The target was an OmpR/PhoB-type domain-containing protein from an unclassified Arthrobacter, possibly a single domain of it.

Target sequence: MQLAAPTGSPSLSRRAVRYEGSYGSIELRGSTLRINGAPVRLAPAPLAVFGALLEARGAVLTRAHLASILPGVADAHALDMTVSRLRKALPDPRLVATVVKRGYRIPV

Starting minibinder sequence: MSLEELFEERVKEQEESGNYVIEQIIEDVYNEGKKQGEKEAKKIIKKLVIKYIGDEYSPEALDDLLEYLANQ

Structure prediction before any mutation:
């Protein structure tokens, strides 16, 4: 993960972000993602997007905000393509919700 | 209520509250419409997404979601 977080190494982190949503139980520990207990592998950019949405705990993040904090994502269009890749890698594409005229969130 | 009326009602609710999501709207309309025919429901939903949502929800994302819902 290339975000400028103070601690970003997956091998050094024991913290987990846990989220219970409409479509499952989600746990992110470092770069290790589990959904309903099953491991899910994501490439770095999709993982960064999903991590940001998870940290927001169901709040809507704008496309501009998400693009501004992600390496290799230049604008809102590039972000939408990254979200498409993210959804294809998730066990349920509804885990990333599109809020009309606002952005994206994990559904509550 | 027609599928278009249901779709429009859900979009309006989301715009007013900010809490309803495109994917849930599509799922609600799909589940209602498949009672009368899955292929026709998908065709109607694709037209409604273009009409009410436009480019904000890509054709690829819609196809992927509808395939997922059909395989539930």

All structures and outcomes here were computational predictions, not laboratory measurements.

In the first round, the predicted effect of binder substitutions Glu23 to Ser and Leu65 to Val on affinity was strongly detrimental. Glu23 had formed a salt bridge with target Arg87 and hydrogen bonds with target Thr98, while Leu65 had rested against target Arg94. The variant could not be placed reliably, perhaps because serine lacks glutamate's reach and charge.

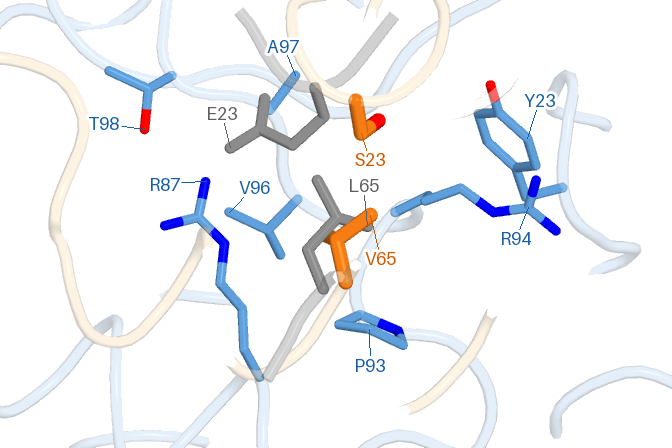
Glu23 to Ser and Leu65 to Val near target Arg87, Arg94 and Thr98, with old side chains gray, new ones orange and target residues blue. In every panel, a dashed line is a polar contact in that particular model; the description keeps to bonds found in a majority of the models.

For Tyr68 to Phe, in the binder's fourth helix, the predicted outcome was a gain of affinity. Tyrosine had hydrogen-bonded to target Asp92 and Arg94; phenylalanine gave up those bonds but lay against Asp92, Pro93 and Arg94. The ring apparently mattered more than its hydroxyl. This became the best design so far.

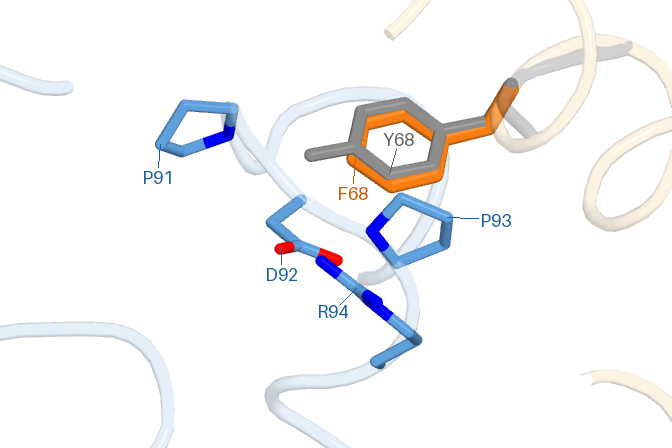
Tyr68 to Phe beside target Asp92, Pro93 and Arg94.

Binder substitutions Tyr20 to Phe, Glu23 to Lys and Tyr57 to Met appeared highly detrimental to modelled binding. The tyrosines had contacted target Val100 and Thr98, respectively, and no dependable complex emerged after the changes. Lysine would put a positive charge near target Arg87, a plausible but unisolated cause.

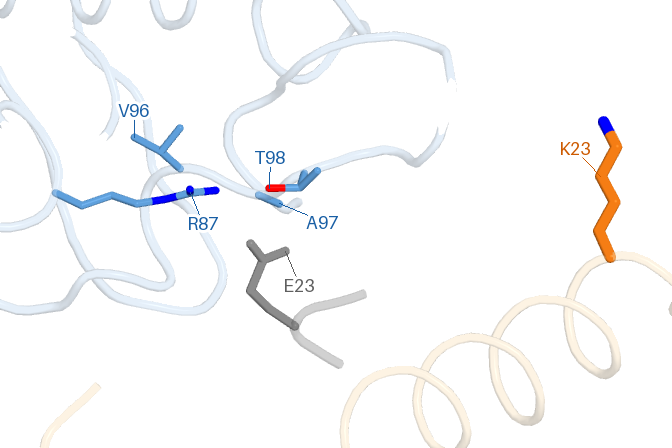
Glu23 to Lys near target Arg87 and Thr98, with the variant laid onto the earlier pose.

With binder Asn19 to Asp, Ile53 to Leu and Ala61 to Asp, the modelled complex seemed more tightly bound. Asp19 turned a hydrogen bond with target Arg105 into a salt bridge, and Leu53 settled against target Val100. Where alanine had only grazed target Arg87, Asp61 paired with its charge and hydrogen-bonded to target Ser84. Added acids plausibly suited this basic surface, though the credit could not be divided. All three were carried forward.

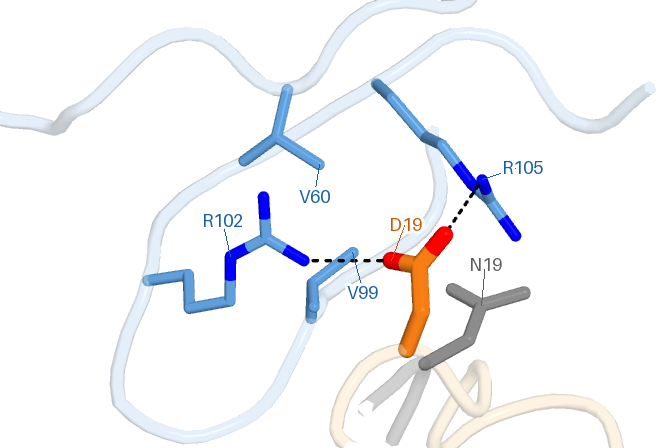
Asn19 to Asp near target Arg102 and Arg105.

When Glu27 to Gln, Asp64 to Glu and Leu69 to Gln were introduced into the binder, binding was predicted to weaken sharply. Neutral Gln27 lost the salt bridge to target Arg94, and Glu64 touched target Lys88 without aspartate's charge pairing. Position 69 lost a marginal contact with Arg94. The two broken salt bridges offered the likeliest explanation.

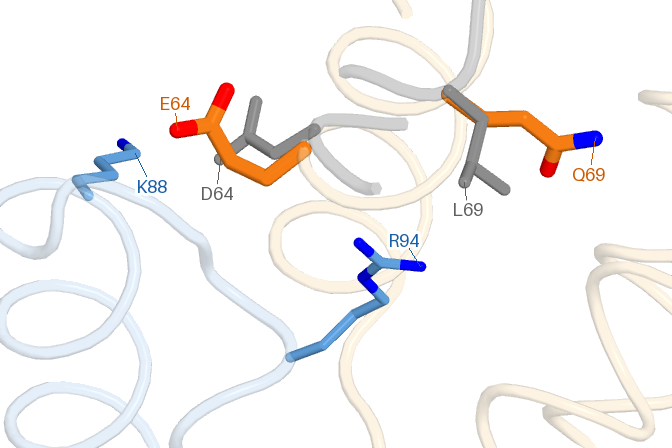
Asp64 to Glu and Leu69 to Gln near target Lys88 and Arg94.

A binder carrying Ile22 to Trp, Glu23 to Tyr and Glu27 to Thr was predicted to hold the target far more loosely. Ile22 had shared a backbone hydrogen bond with target Thr98, and the glutamates had paired with target Arg87 and Arg94. The variant's placement was uncertain; removing two charges while adding bulk may have spoiled the fit.

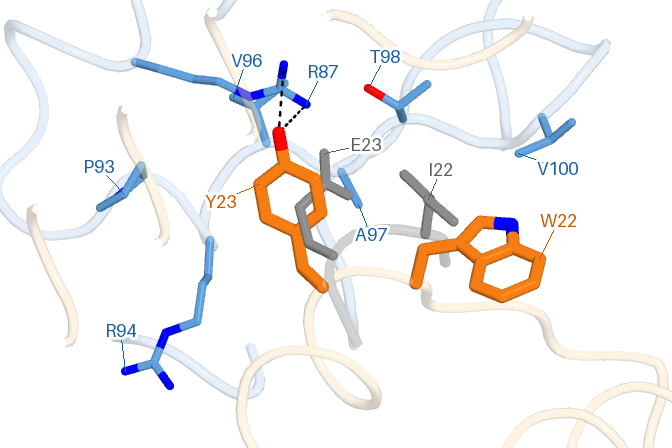
Ile22 to Trp and Glu23 to Tyr near target Arg87, Thr98 and Val100.

The expected effect of binder Tyr30 to Phe and Tyr52 to Glu on affinity was beneficial. Neither position, in the second and third helices respectively, touched the target consistently before or after, so the contacts did not explain the gain. Both were kept in the best design so far.

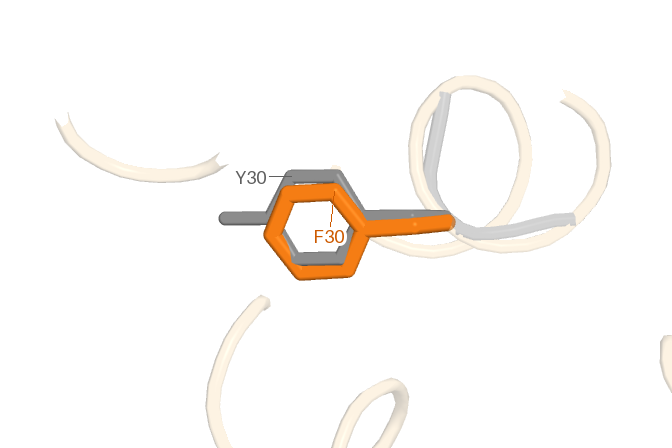
Tyr30 to Phe, with no target residue close enough to be drawn.

For binder Leu62 to Ala, the prediction was essentially no change in affinity. Neither side chain engaged the target. Elsewhere, binder Asp19 and Tyr20 lost their bonds to target Arg105 and Val100, while small contacts formed with target Ala97 and Val100, perhaps compensating. The substitution was not kept.

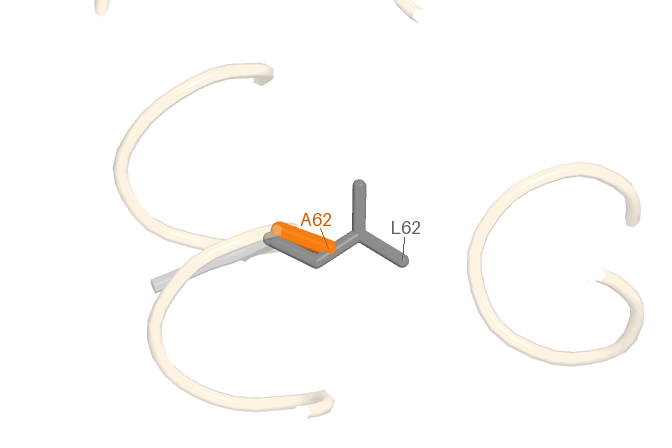
Leu62 to Ala, with no target residue within drawing range.

Tyr57 to Trp, in a binder loop, appeared very damaging to predicted binding. Tryptophan retained the contact with target Thr98 and also reached target Arg87, and binder Asp61 gained a salt bridge to target Lys88. Binder Ile22, however, stopped packing against Thr98, suggesting that the larger ring crowded this site.

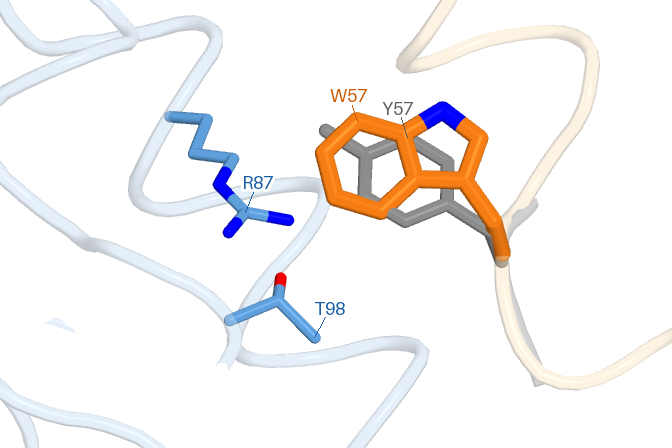
Tyr57 to Trp beside target Arg87 and Thr98.

With binder Val21 to Ile, Lys47 to Glu and Glu56 to Asp, the computed complex seemed about as tightly bound. Ile21 made firmer contact with target Ala97, and position 47 stayed clear of the target. The shorter Asp56 lost both the salt bridge to target Arg63 and a hydrogen bond to the backbone of target Lys101. None was adopted.

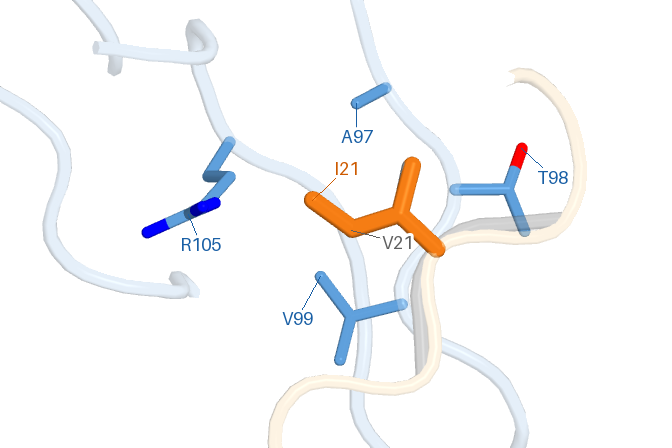
Val21 to Ile near target Ala97, Thr98, Val99 and Arg105.

When Leu53 to Tyr was introduced into the binder, predicted binding stayed about the same. The ring covered target Val100 as leucine had, suggesting room for different large side chains. Binder Ile22 also met Val100, while binder Asp19 again parted from target Arg105. Leucine was retained.

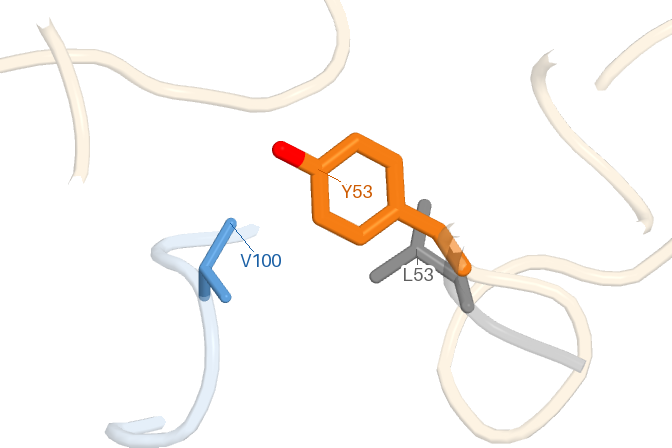
Leu53 to Tyr against target Val100.

A binder with Glu23 to Ser and Glu56 to Phe was predicted to bind much more loosely. Ser23 preserved none of glutamate's contacts with target Arg87, Ala97 and Thr98. Phe56 traded its polar bonds for packing against target Val100 and Lys101. Since those bonds had been lost earlier without evident cost, position 23 was the stronger suspect.

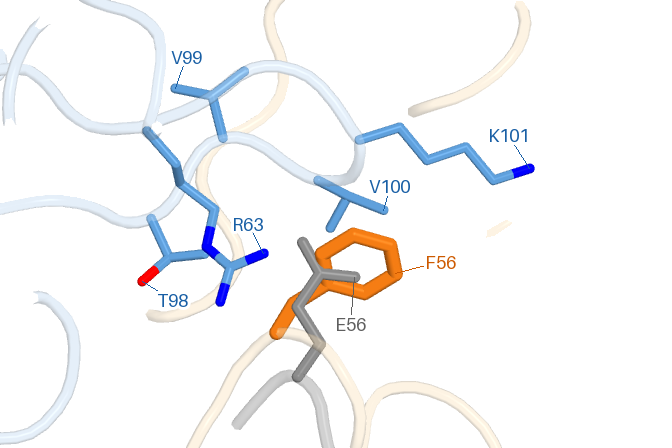
Glu56 to Phe near target Arg63, Val100 and Lys101.

The computed effect of binder Glu23 to Phe, Glu27 to Thr and Glu56 to Asp on affinity was severely detrimental. Phe23 left the Arg87 and Thr98 site to lean on target Arg94, while Thr27 and Asp56 scarcely reached target Arg94 and Arg63, respectively. Three salt bridges disappeared, and binder Ile22 and Phe68 also lost packing. Nonpolar contact apparently could not replace the charge pairs.

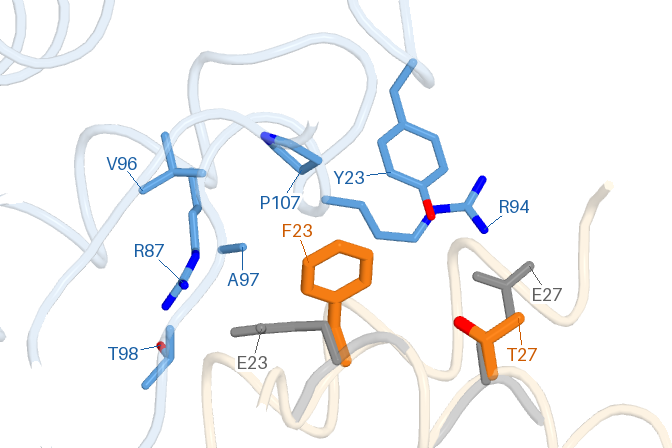
Glu23 to Phe and Glu27 to Thr near target Arg87, Arg94 and Thr98.

For binder Glu27 to Asp and Leu53 to Phe, affinity was predicted to be roughly unchanged. Asp27 kept the salt bridge to target Arg94, and Phe53 still covered target Val100, although binder Glu56 lost its pairing with target Arg63. Charge thus seemed more important than length at position 27. Neither substitution was carried forward.

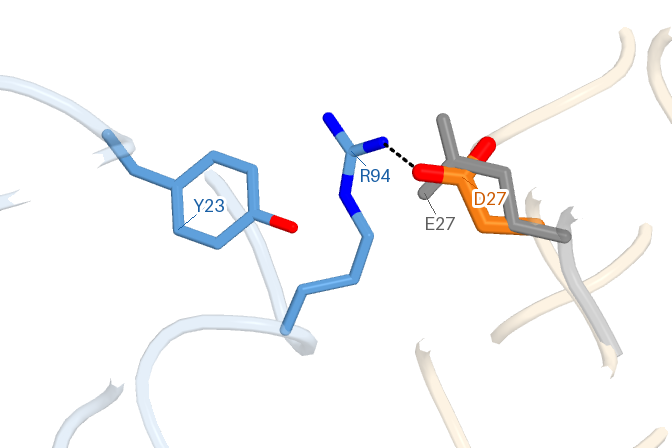
Glu27 to Asp near target Tyr23 and Arg94.

Binder Leu6 to Ile and Glu56 to Asp appeared inconsequential for predicted binding and were not kept. Position 6, in the first helix, made no lasting target contact. Asp56 again fell short of a salt bridge with target Arg63, suggesting that this pair contributed little.

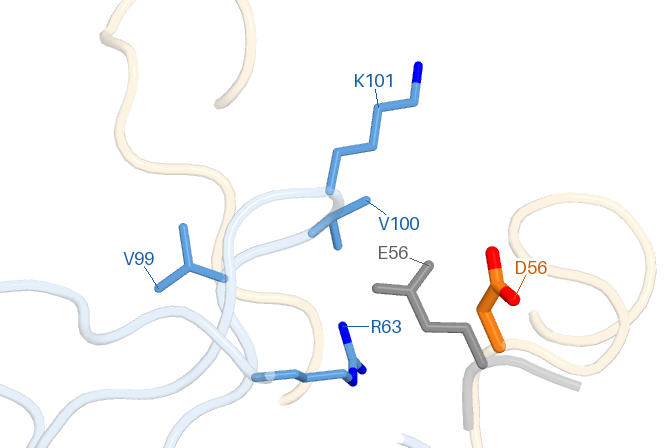
Glu56 to Asp near target Arg63 and Lys101.

With binder Leu6 to Ile, Val21 to Ile and Glu56 to Asp, the modelled complex seemed as tightly bound as the best design so far, which stood. Only Ile21 distinguished this variant from the preceding one, so its closer packing against target Ala97 apparently added little.

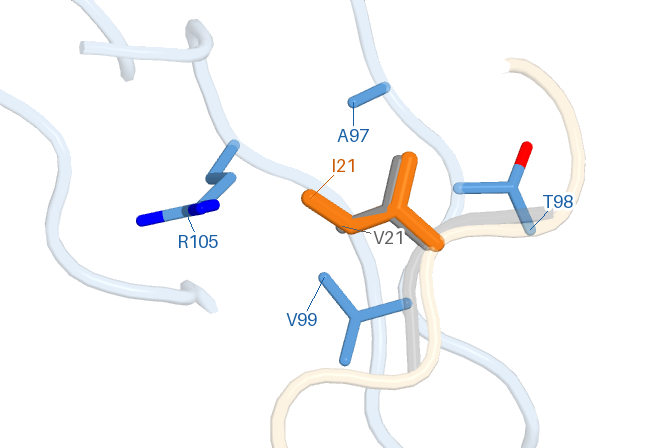
Val21 to Ile beside target Ala97 and Thr98.

When Val21 to Ala, Glu60 to Ser and Asp61 to Phe were introduced into the binder, binding was predicted to weaken greatly. The binder docked differently: Ala21 met target Arg87 and Pro93, Ser60 hydrogen-bonded to target His77, and Phe61 lay against target His77, Asp80 and Met81. Losing Asp61's bonds to target Ser84 and Arg87 may have released the original orientation.

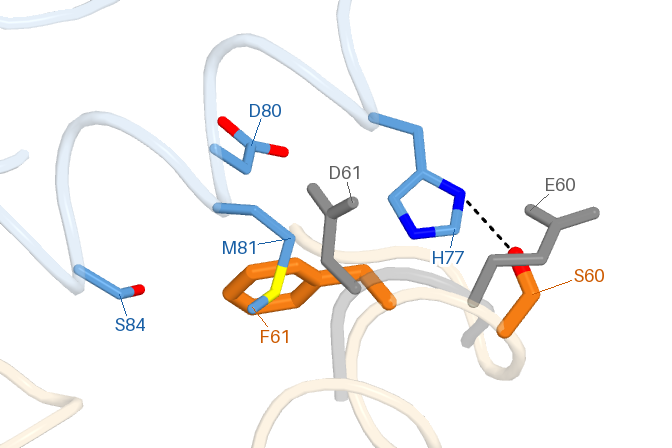
Asp61 to Phe and Glu60 to Ser near target His77, Asp80, Met81 and Ser84, with the old binder laid onto the new pose.

The best design overall came from round seven and combined Asn19 to Asp, Tyr30 to Phe, Tyr52 to Glu, Ile53 to Leu, Ala61 to Asp and Tyr68 to Phe. Its interface was modelled confidently, and it was predicted to bind far better than the starting design.

Final sequence: MSLEELFEERVKEQEESGDYVIEQIIEDVFNEGKKQGEKEAKKIIKKLVIKELGDEYSPEDLDDLLEFLANQ

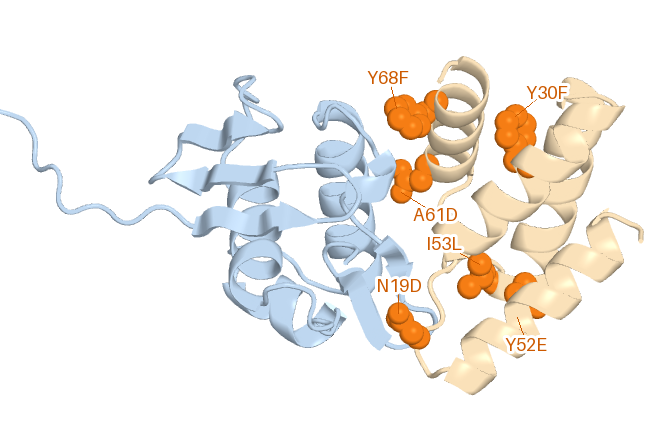
The final complex, with the target pale blue, the binder pale orange and side chains that differ from the start as orange spheres.

The predictions favored acidic binder residues facing the target's basic side chains: Glu23 and Asp61 at Arg87, Glu or Asp at position 27 at Arg94, and Asp64 at Lys88. Every variant lacking Glu23, which also hydrogen-bonded to target Thr98, fared much worse, although it was never changed alone. Binder Asp19 and Glu56, paired with target Arg105 and Arg63, seemed more dispensable.

Around these charges, the models favored phenylalanine at binder position 68 against target Pro93 and its neighbors, and leucine or an aromatic ring at position 53 over target Val100. Binder Tyr20 and Ile22 supplied backbone hydrogen bonds to target Val100 and Thr98, with binder Tyr57 packed alongside. The predictions argued against enlarging Tyr57 to tryptophan and against combinations that removed the acid at position 23, 27 or 61, even where new nonpolar contacts formed.